# Side-chain substitutions in a minibinder against Pseudomonas hibernation-promoting factor

An exposed β-sheet that mixes aliphatic, acidic and basic side chains poses a chemical problem: a binder must cover the nonpolar surface without leaving charged groups deprived of both water and partners. Here the sheet belongs to a Pseudomonas ribosome hibernation-promoting factor of the HPF/YfiA family, and the binder is a three-helix protein of 63 residues. All structures and outcomes are computed, with no experimental measurement behind them.

Target sequence: MQIEVTGRKIELTDSIREKASIAFNKLNDHYSGMKASLIFEKEKFRFRALTEYTCDKGGVYIAEAYHEDLYHAIDLACDKLRNQLSSKRTTH

Starting binder: MSEREFDRLHREFLRKLREGSLEGALDVYRRLMDAVQSYGPISRSILRRLRAARAEAERAAAQ

Predicted complex (target, then binder):
């Protein structure tokens, strides 16, 4: 699975890249994906994590979350992706 | 999310921008994101249009 991570106004560190990779690979274990991307950004008092997840069966899932801690924001965004993926939506 | 539902909200977003109502435009953008997150997956067409709307919202907020 292809994983892309981009920081806006925040330095992209190896720790952030690893966190995103772990979170996306957990999704990939149950919901086969072709590509996953994280765009993260610092706002005044919180971080924003925007995720895009492209499945093998087509279609793109998008989720965003905010938290005072970036790693939490990433987890929340990925939880939203999992909720969408687990709802068994079919696109033919 | 249907193309029709996206088109409706996107037109409202553009209307708010033309009126100079930045707060209103960003509020409509949040409603777009809420809908997209509720009705995954989305088509590539909607994805491209959403990314464009996000870029416009970011430019407006920076002014």

Initially, binder helices 2 and 3 and their connecting loop lie against target residues Gly59 to Glu64, with helix 3 also reaching Arg8, Leu50 and Glu52 of the target. Each candidate is compared with its parent, the best design so far.

## 1. A52G

When A52G is applied, binding is predicted to strengthen. Neither residue at this helix 3 position touches the target steadily, although binder Glu58 gains a salt bridge to target Arg48. Glycine may let the helix settle differently, but no local contact explains the gain. The substitution is carried forward.

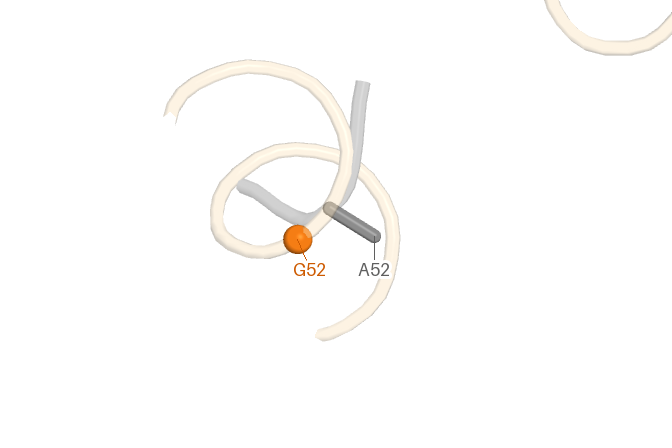
A52G, with the old side chain gray and the new orange; target residues, blue in other close-ups, are too distant to draw. The close-ups each come from a single predicted structure, whose polar contacts are dashed; a bond that most other predictions lack is treated as absent in the text.

## 2. I42K

Consider I42K. Relative to the parent, predicted affinity is sharply lowered. In the binder's loop, Ile42 rests against target Val60 and Ile62 and shares a main-chain hydrogen bond with Val60. The lysine candidate cannot be placed reliably, plausibly because a charge suits this nonpolar patch poorly. Ile42 stays.

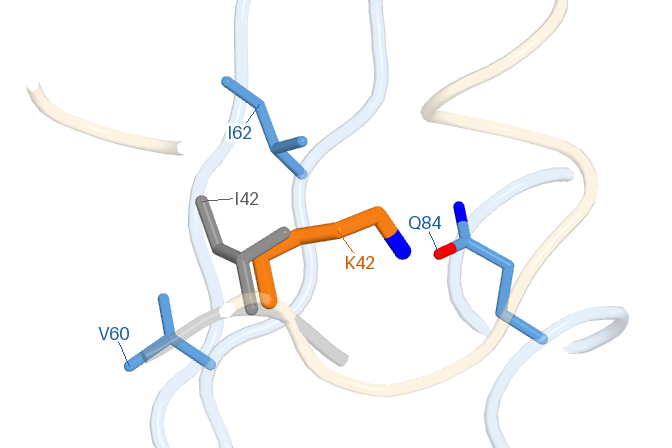
I42K with target Val60, Ile62 and Gln84.

## 3. R54W+E58S

Where R54W+E58S is made, computed affinity climbs. In the parent's helix 3, Arg54 touches target Leu50 and pairs with Glu52, while Glu58 pairs with target Arg8 and Arg48 but lies near the like-charged Glu41. The new Trp54 spreads over target Arg8, Ile39, Glu41, Arg48 and Leu50, hydrogen bonding to Glu64 and, through its backbone, to Arg48. Ser58 hydrogen bonds to target Glu41.

Elsewhere, binder Tyr29 gains packing and a hydrogen bond with target Glu64, while binder Gln37 and Pro41 lose contact with target Gln84 and Val60, respectively. Broader packing and relief of acid–acid repulsion could both contribute, and the substitutions are kept together.

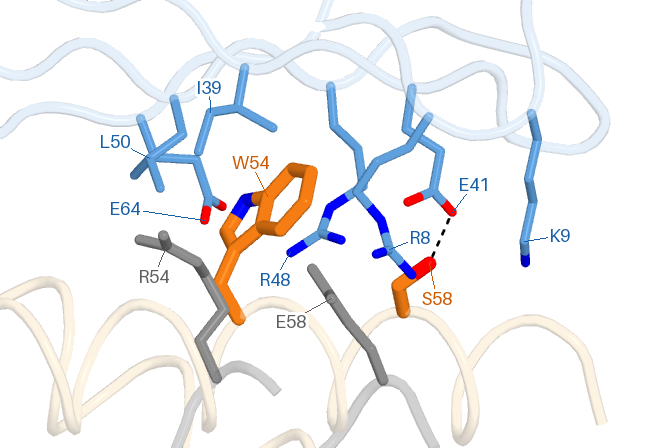
R54W+E58S with target Arg8, Ile39, Glu41, Arg48, Leu50 and Glu64.

## 4. R51H

Next to the parent, the R51H candidate is predicted to bind worse. Arg51, in binder helix 3, forms a salt bridge with target Glu52, whereas the shorter, mostly neutral histidine offers only a hydrogen bond. Loss of charge pairing is the likely cost, and arginine is retained.

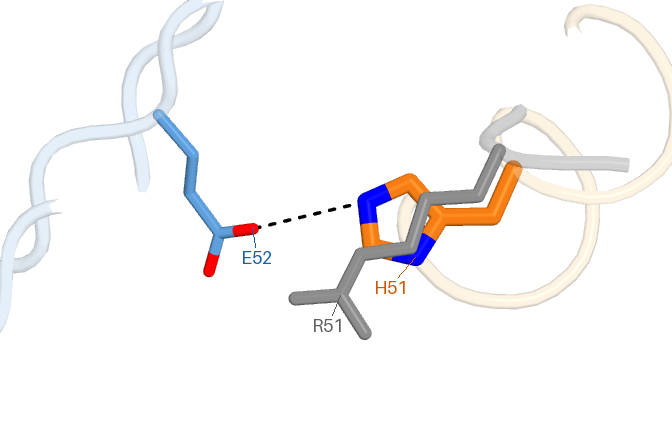
R51H with target Glu52.

## 5. Y29E

Y29E counts as a large loss for predicted binding. From binder helix 2, Tyr29 lies against target Glu64 and hydrogen bonds to both it and Arg48. Glutamate yields no dependable binding geometry, perhaps because it removes the ring and brings an acid toward Glu64. The parent stands.

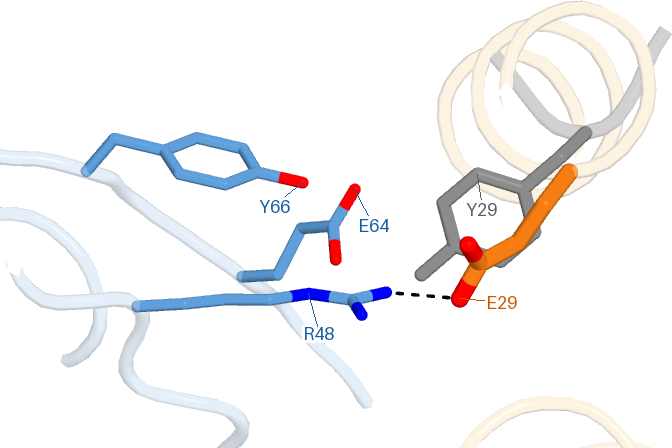
Y29E with target Arg48, Glu64 and Tyr66.

## 6. R51K

When R51K is applied, binding is expected to persist about unchanged. Lysine preserves the salt bridge to target Glu52, while binder Pro41 gains contact with target Lys88 and binder Val36 loses target Ile62. Taken with the histidine result, this suggests that position 51 needs a long cation rather than arginine specifically. The parent is kept.

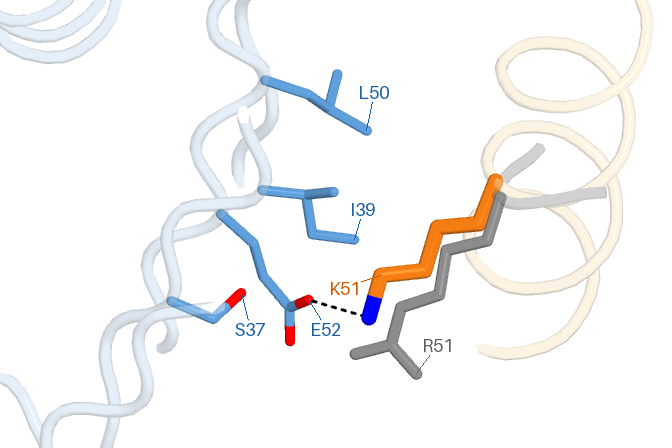
R51K with target Ser37, Ile39, Leu50 and Glu52.

## 7. W54Q

Consider W54Q. Modelled affinity is neither appreciably raised nor lowered. Glutamine gives up tryptophan's hydrogen bonds and broad packing, touching only target Leu50. The contacts do not explain this tolerance, which cautions against crediting the gain in candidate 3 to tryptophan alone. Trp54 remains.

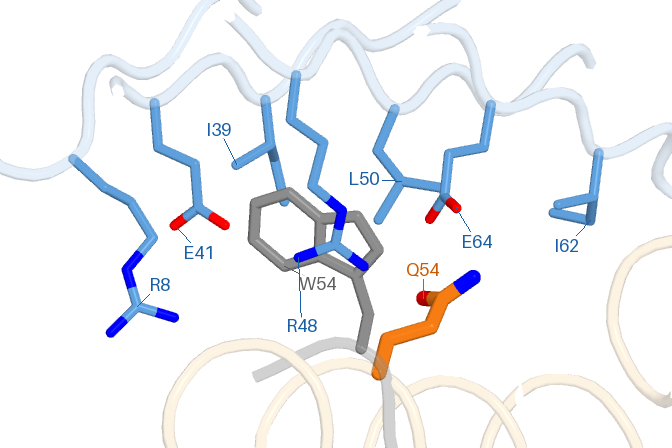
W54Q with target Arg8, Ile39, Glu41, Arg48, Leu50 and Glu64.

## 8. M33R+L47I

Where M33R+L47I is made, predicted affinity falls steeply. Binder Met33 in helix 2 lies against target Glu64, and Leu47 in helix 3 against target Glu52 and Val60. The candidate has no reliable placement and is dropped. Burying arginine or introducing a β-branched side chain could each disturb the fit.

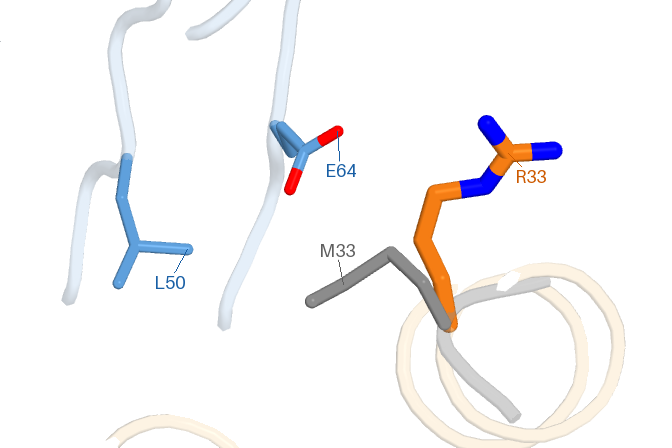
M33R, laid onto the parent's pose, with target Leu50 and Glu64.

## 9. M33H+W54Q

Next to the parent, M33H+W54Q is predicted to bind far worse. No trustworthy complex emerges, and the parent stands. Because W54Q alone is tolerated, suspicion falls on M33H, by itself or in combination. Histidine may be unable to reproduce methionine's flexible packing against target Glu64.

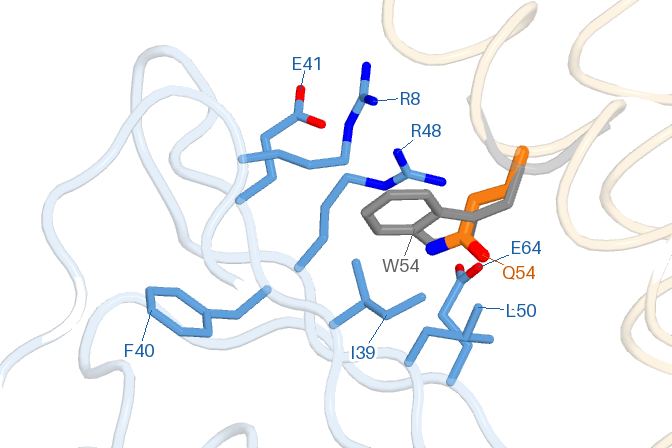
W54Q, superposed on the parent's pose, with target Arg8, Ile39, Glu41, Arg48 and Leu50.

## 10. E3R+W54R

E3R+W54R rates as a major setback for computed binding. Glu3, in binder helix 1, has no steady target contact, whereas Trp54 covers a patch that includes target Arg8 and Arg48. The candidate's position is uncertain, and it is discarded. Arg54 may be repelled here now that the binder lacks Glu58, which accompanies it in the starting design, but an effect of E3R cannot be excluded.

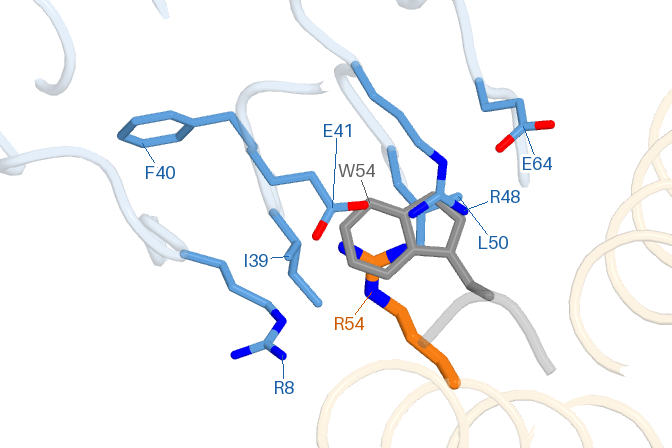
W54R with target Arg8, Ile39, Glu41, Arg48, Leu50 and Glu64.

## 11. R30A+V36K

When R30A+V36K is applied, binding is predicted to weaken greatly. Within the parent's helix 2, Arg30 makes no lasting target contact and Val36 touches target Ile62. The candidate finds no convincing arrangement and is set aside. Lysine beside a hydrophobic partner is a plausible cause, although it is not tested alone.

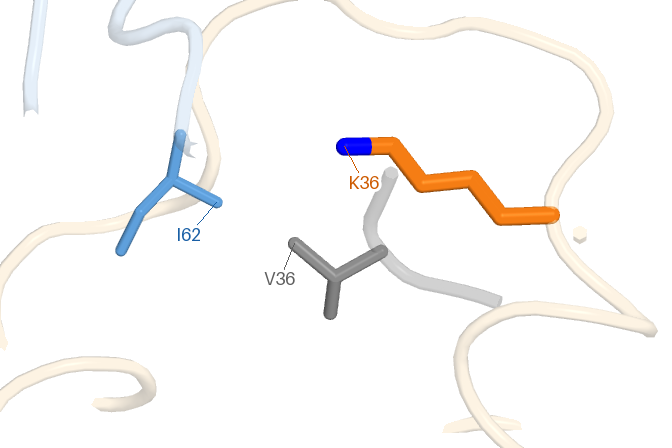
V36K, laid onto the parent's pose, with target Ile62.

## 12. E5L

Consider E5L. Relative to the parent, predicted affinity is raised. This helix 1 position has no steady target contact before or after, though binder Pro41 regains its packing against target Val60. Any benefit is presumably indirect, perhaps through stabilization of the helical bundle. Leu5 is adopted.

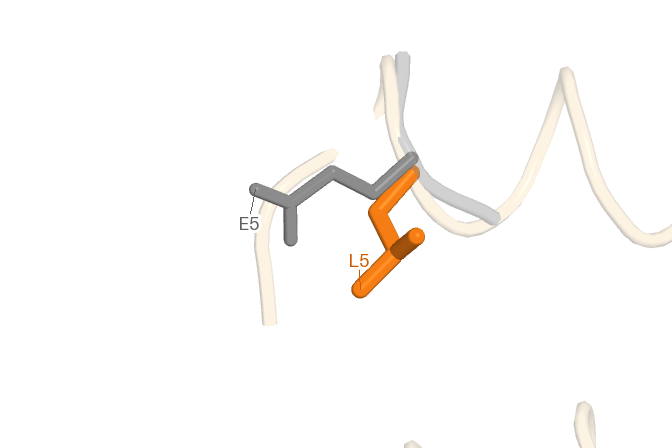
E5L, with no target residue near enough to draw.

## 13. A55E

Where A55E is made, computed affinity is roughly preserved. Ala55 in binder helix 3 only grazes target Arg8. Glutamate forms a salt bridge with that arginine, and binder Arg59 no longer sits close to it. The cost of desolvating an exposed ion pair may offset its attraction. The parent is unchanged.

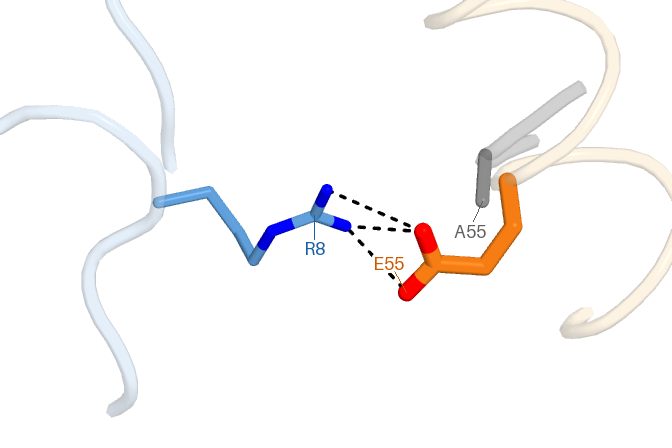
A55E with target Arg8.

## 14. V36F+L47R

Next to the parent, V36F+L47R is expected to bind much worse. Binder Val36 meets target Ile62, and binder Leu47 meets target Val60 and Glu52, but the candidate cannot be positioned with confidence. Phenylalanine may crowd the patch, or arginine may bring charge against Val60. Neither is kept.

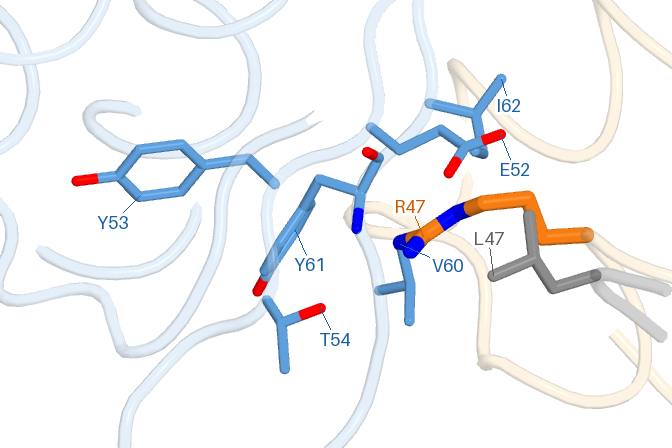
L47R, superposed on the parent's pose, with target Glu52, Val60 and Ile62.

## 15. Y29F+L50K+R51K+A57Q

Y29F+L50K+R51K+A57Q amounts to a heavy loss in predicted binding. No reliable complex results, so the parent stands. Phenylalanine lacks the hydroxyl that Tyr29 offers target Arg48 and Glu64, and L50K puts a charge where binder Leu50 touches target Ile62. A57Q enlarges a residue that only brushes target Arg48. R51K alone is tolerated in an earlier parent, but the other effects cannot be separated.

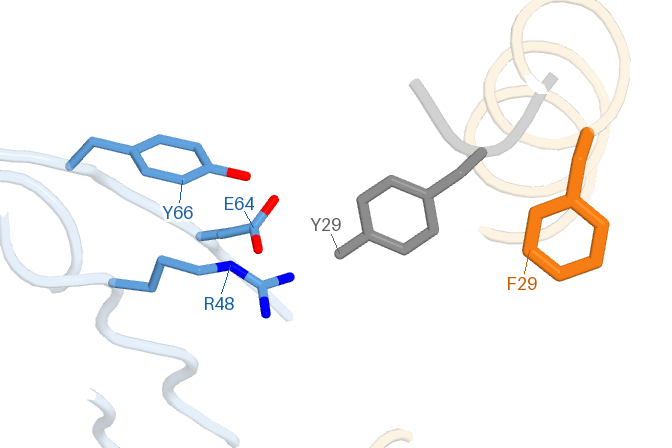
Y29F, laid onto the parent's pose, with target Arg48, Glu64 and Tyr66.

## 16. S38M+A55E

When S38M+A55E is applied, binding is predicted to strengthen. Glu55 again replaces a marginal contact with a salt bridge to target Arg8, while position 38 in helix 2 has no steady target contact either way. Since A55E alone is neutral in this parent, Met38 appears to make the difference, alone or with Glu55, for reasons the contacts do not reveal. Both are carried forward.

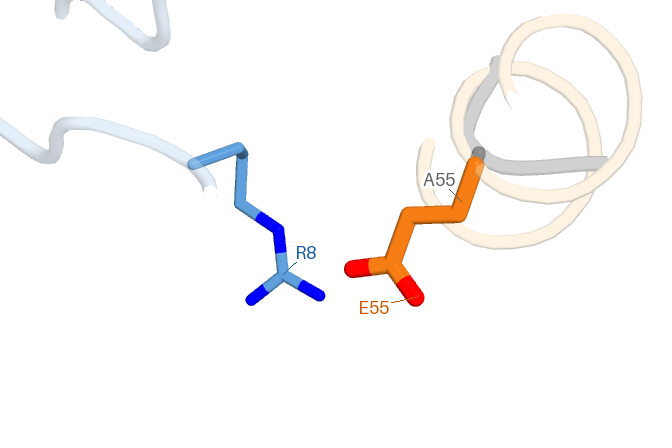
A55E with target Arg8.

## 17. S21D+E23S+V28A+E56A

Consider S21D+E23S+V28A+E56A. Modelled affinity is raised over the parent's. Binder position 21 lies in a loop, 23 and 28 in helix 2, and 56 in helix 3. None contacts the target steadily before or after, so the gain is unexplained and belongs to the set, which is adopted whole.

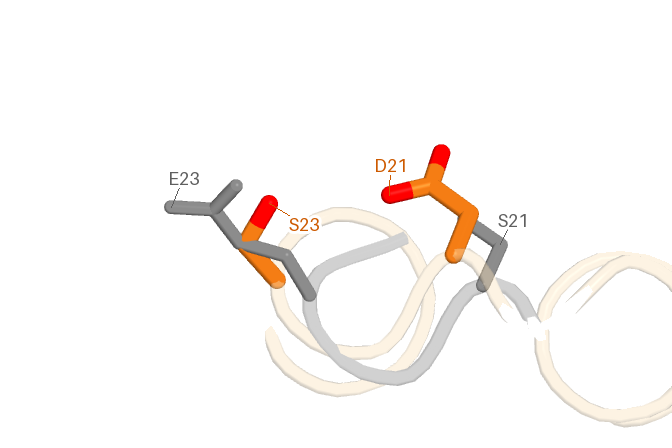
S21D and E23S, with no target residue close enough to draw.

## 18. S58L

Where S58L is made, predicted affinity drops sharply. Serine's hydrogen bond to target Glu41 gives way to leucine packing against target Glu41 and Arg48, and binder Trp54 loses its contact with Glu41. Leucine probably shields the carboxylate from water without supplying a polar partner. Ser58 stays.

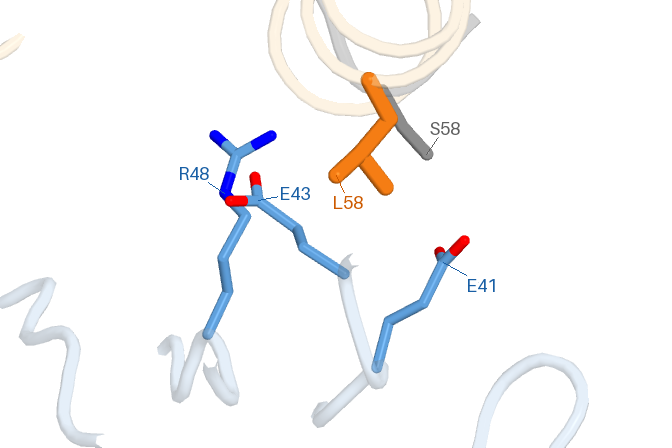
S58L with target Glu41, Glu43 and Arg48.

## The final design and what the target wants

Candidate 17 is the best overall. It carries E5L+S21D+E23S+V28A+S38M+A52G+R54W+A55E+E56A+E58S and is predicted to bind far better than the starting design, through a confidently modelled interface.

Final binder: MSERLFDRLHREFLRKLREGDLSGALDAYRRLMDAVQMYGPISRSILRRLRGAWEAASRAAAQ

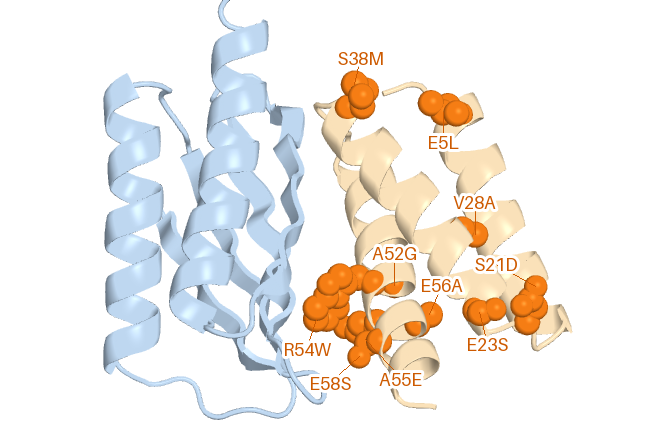
The final complex, with the target pale blue, the binder pale orange and side chains that differ from the start as orange spheres.

The predictions favor a nonpolar cover for target Val60 and Ile62, supplied by binder Val36, Pro41, Ile42, Leu47 and Leu50. Beside it, binder Tyr29 and Met33 lie against target Glu64, and binder Gln37 and Ile42 hydrogen bond to the target's main chain. Along helix 3, they favor arginine or lysine at position 51 for target Glu52 and a small polar residue at 58 for target Glu41. Binder Trp54 packs broadly, although glutamine does about as well, and the salt bridge from binder Glu55 brings no clear gain alone. Positions away from the interface also merit exploration.

The predictions argue most directly against lysine at binder position 42, an acid at 29, histidine at 51 and leucine at 58. Charged or bulkier replacements at 33, 36, 47 and 50 also appear best avoided, though that evidence comes only from combined substitutions.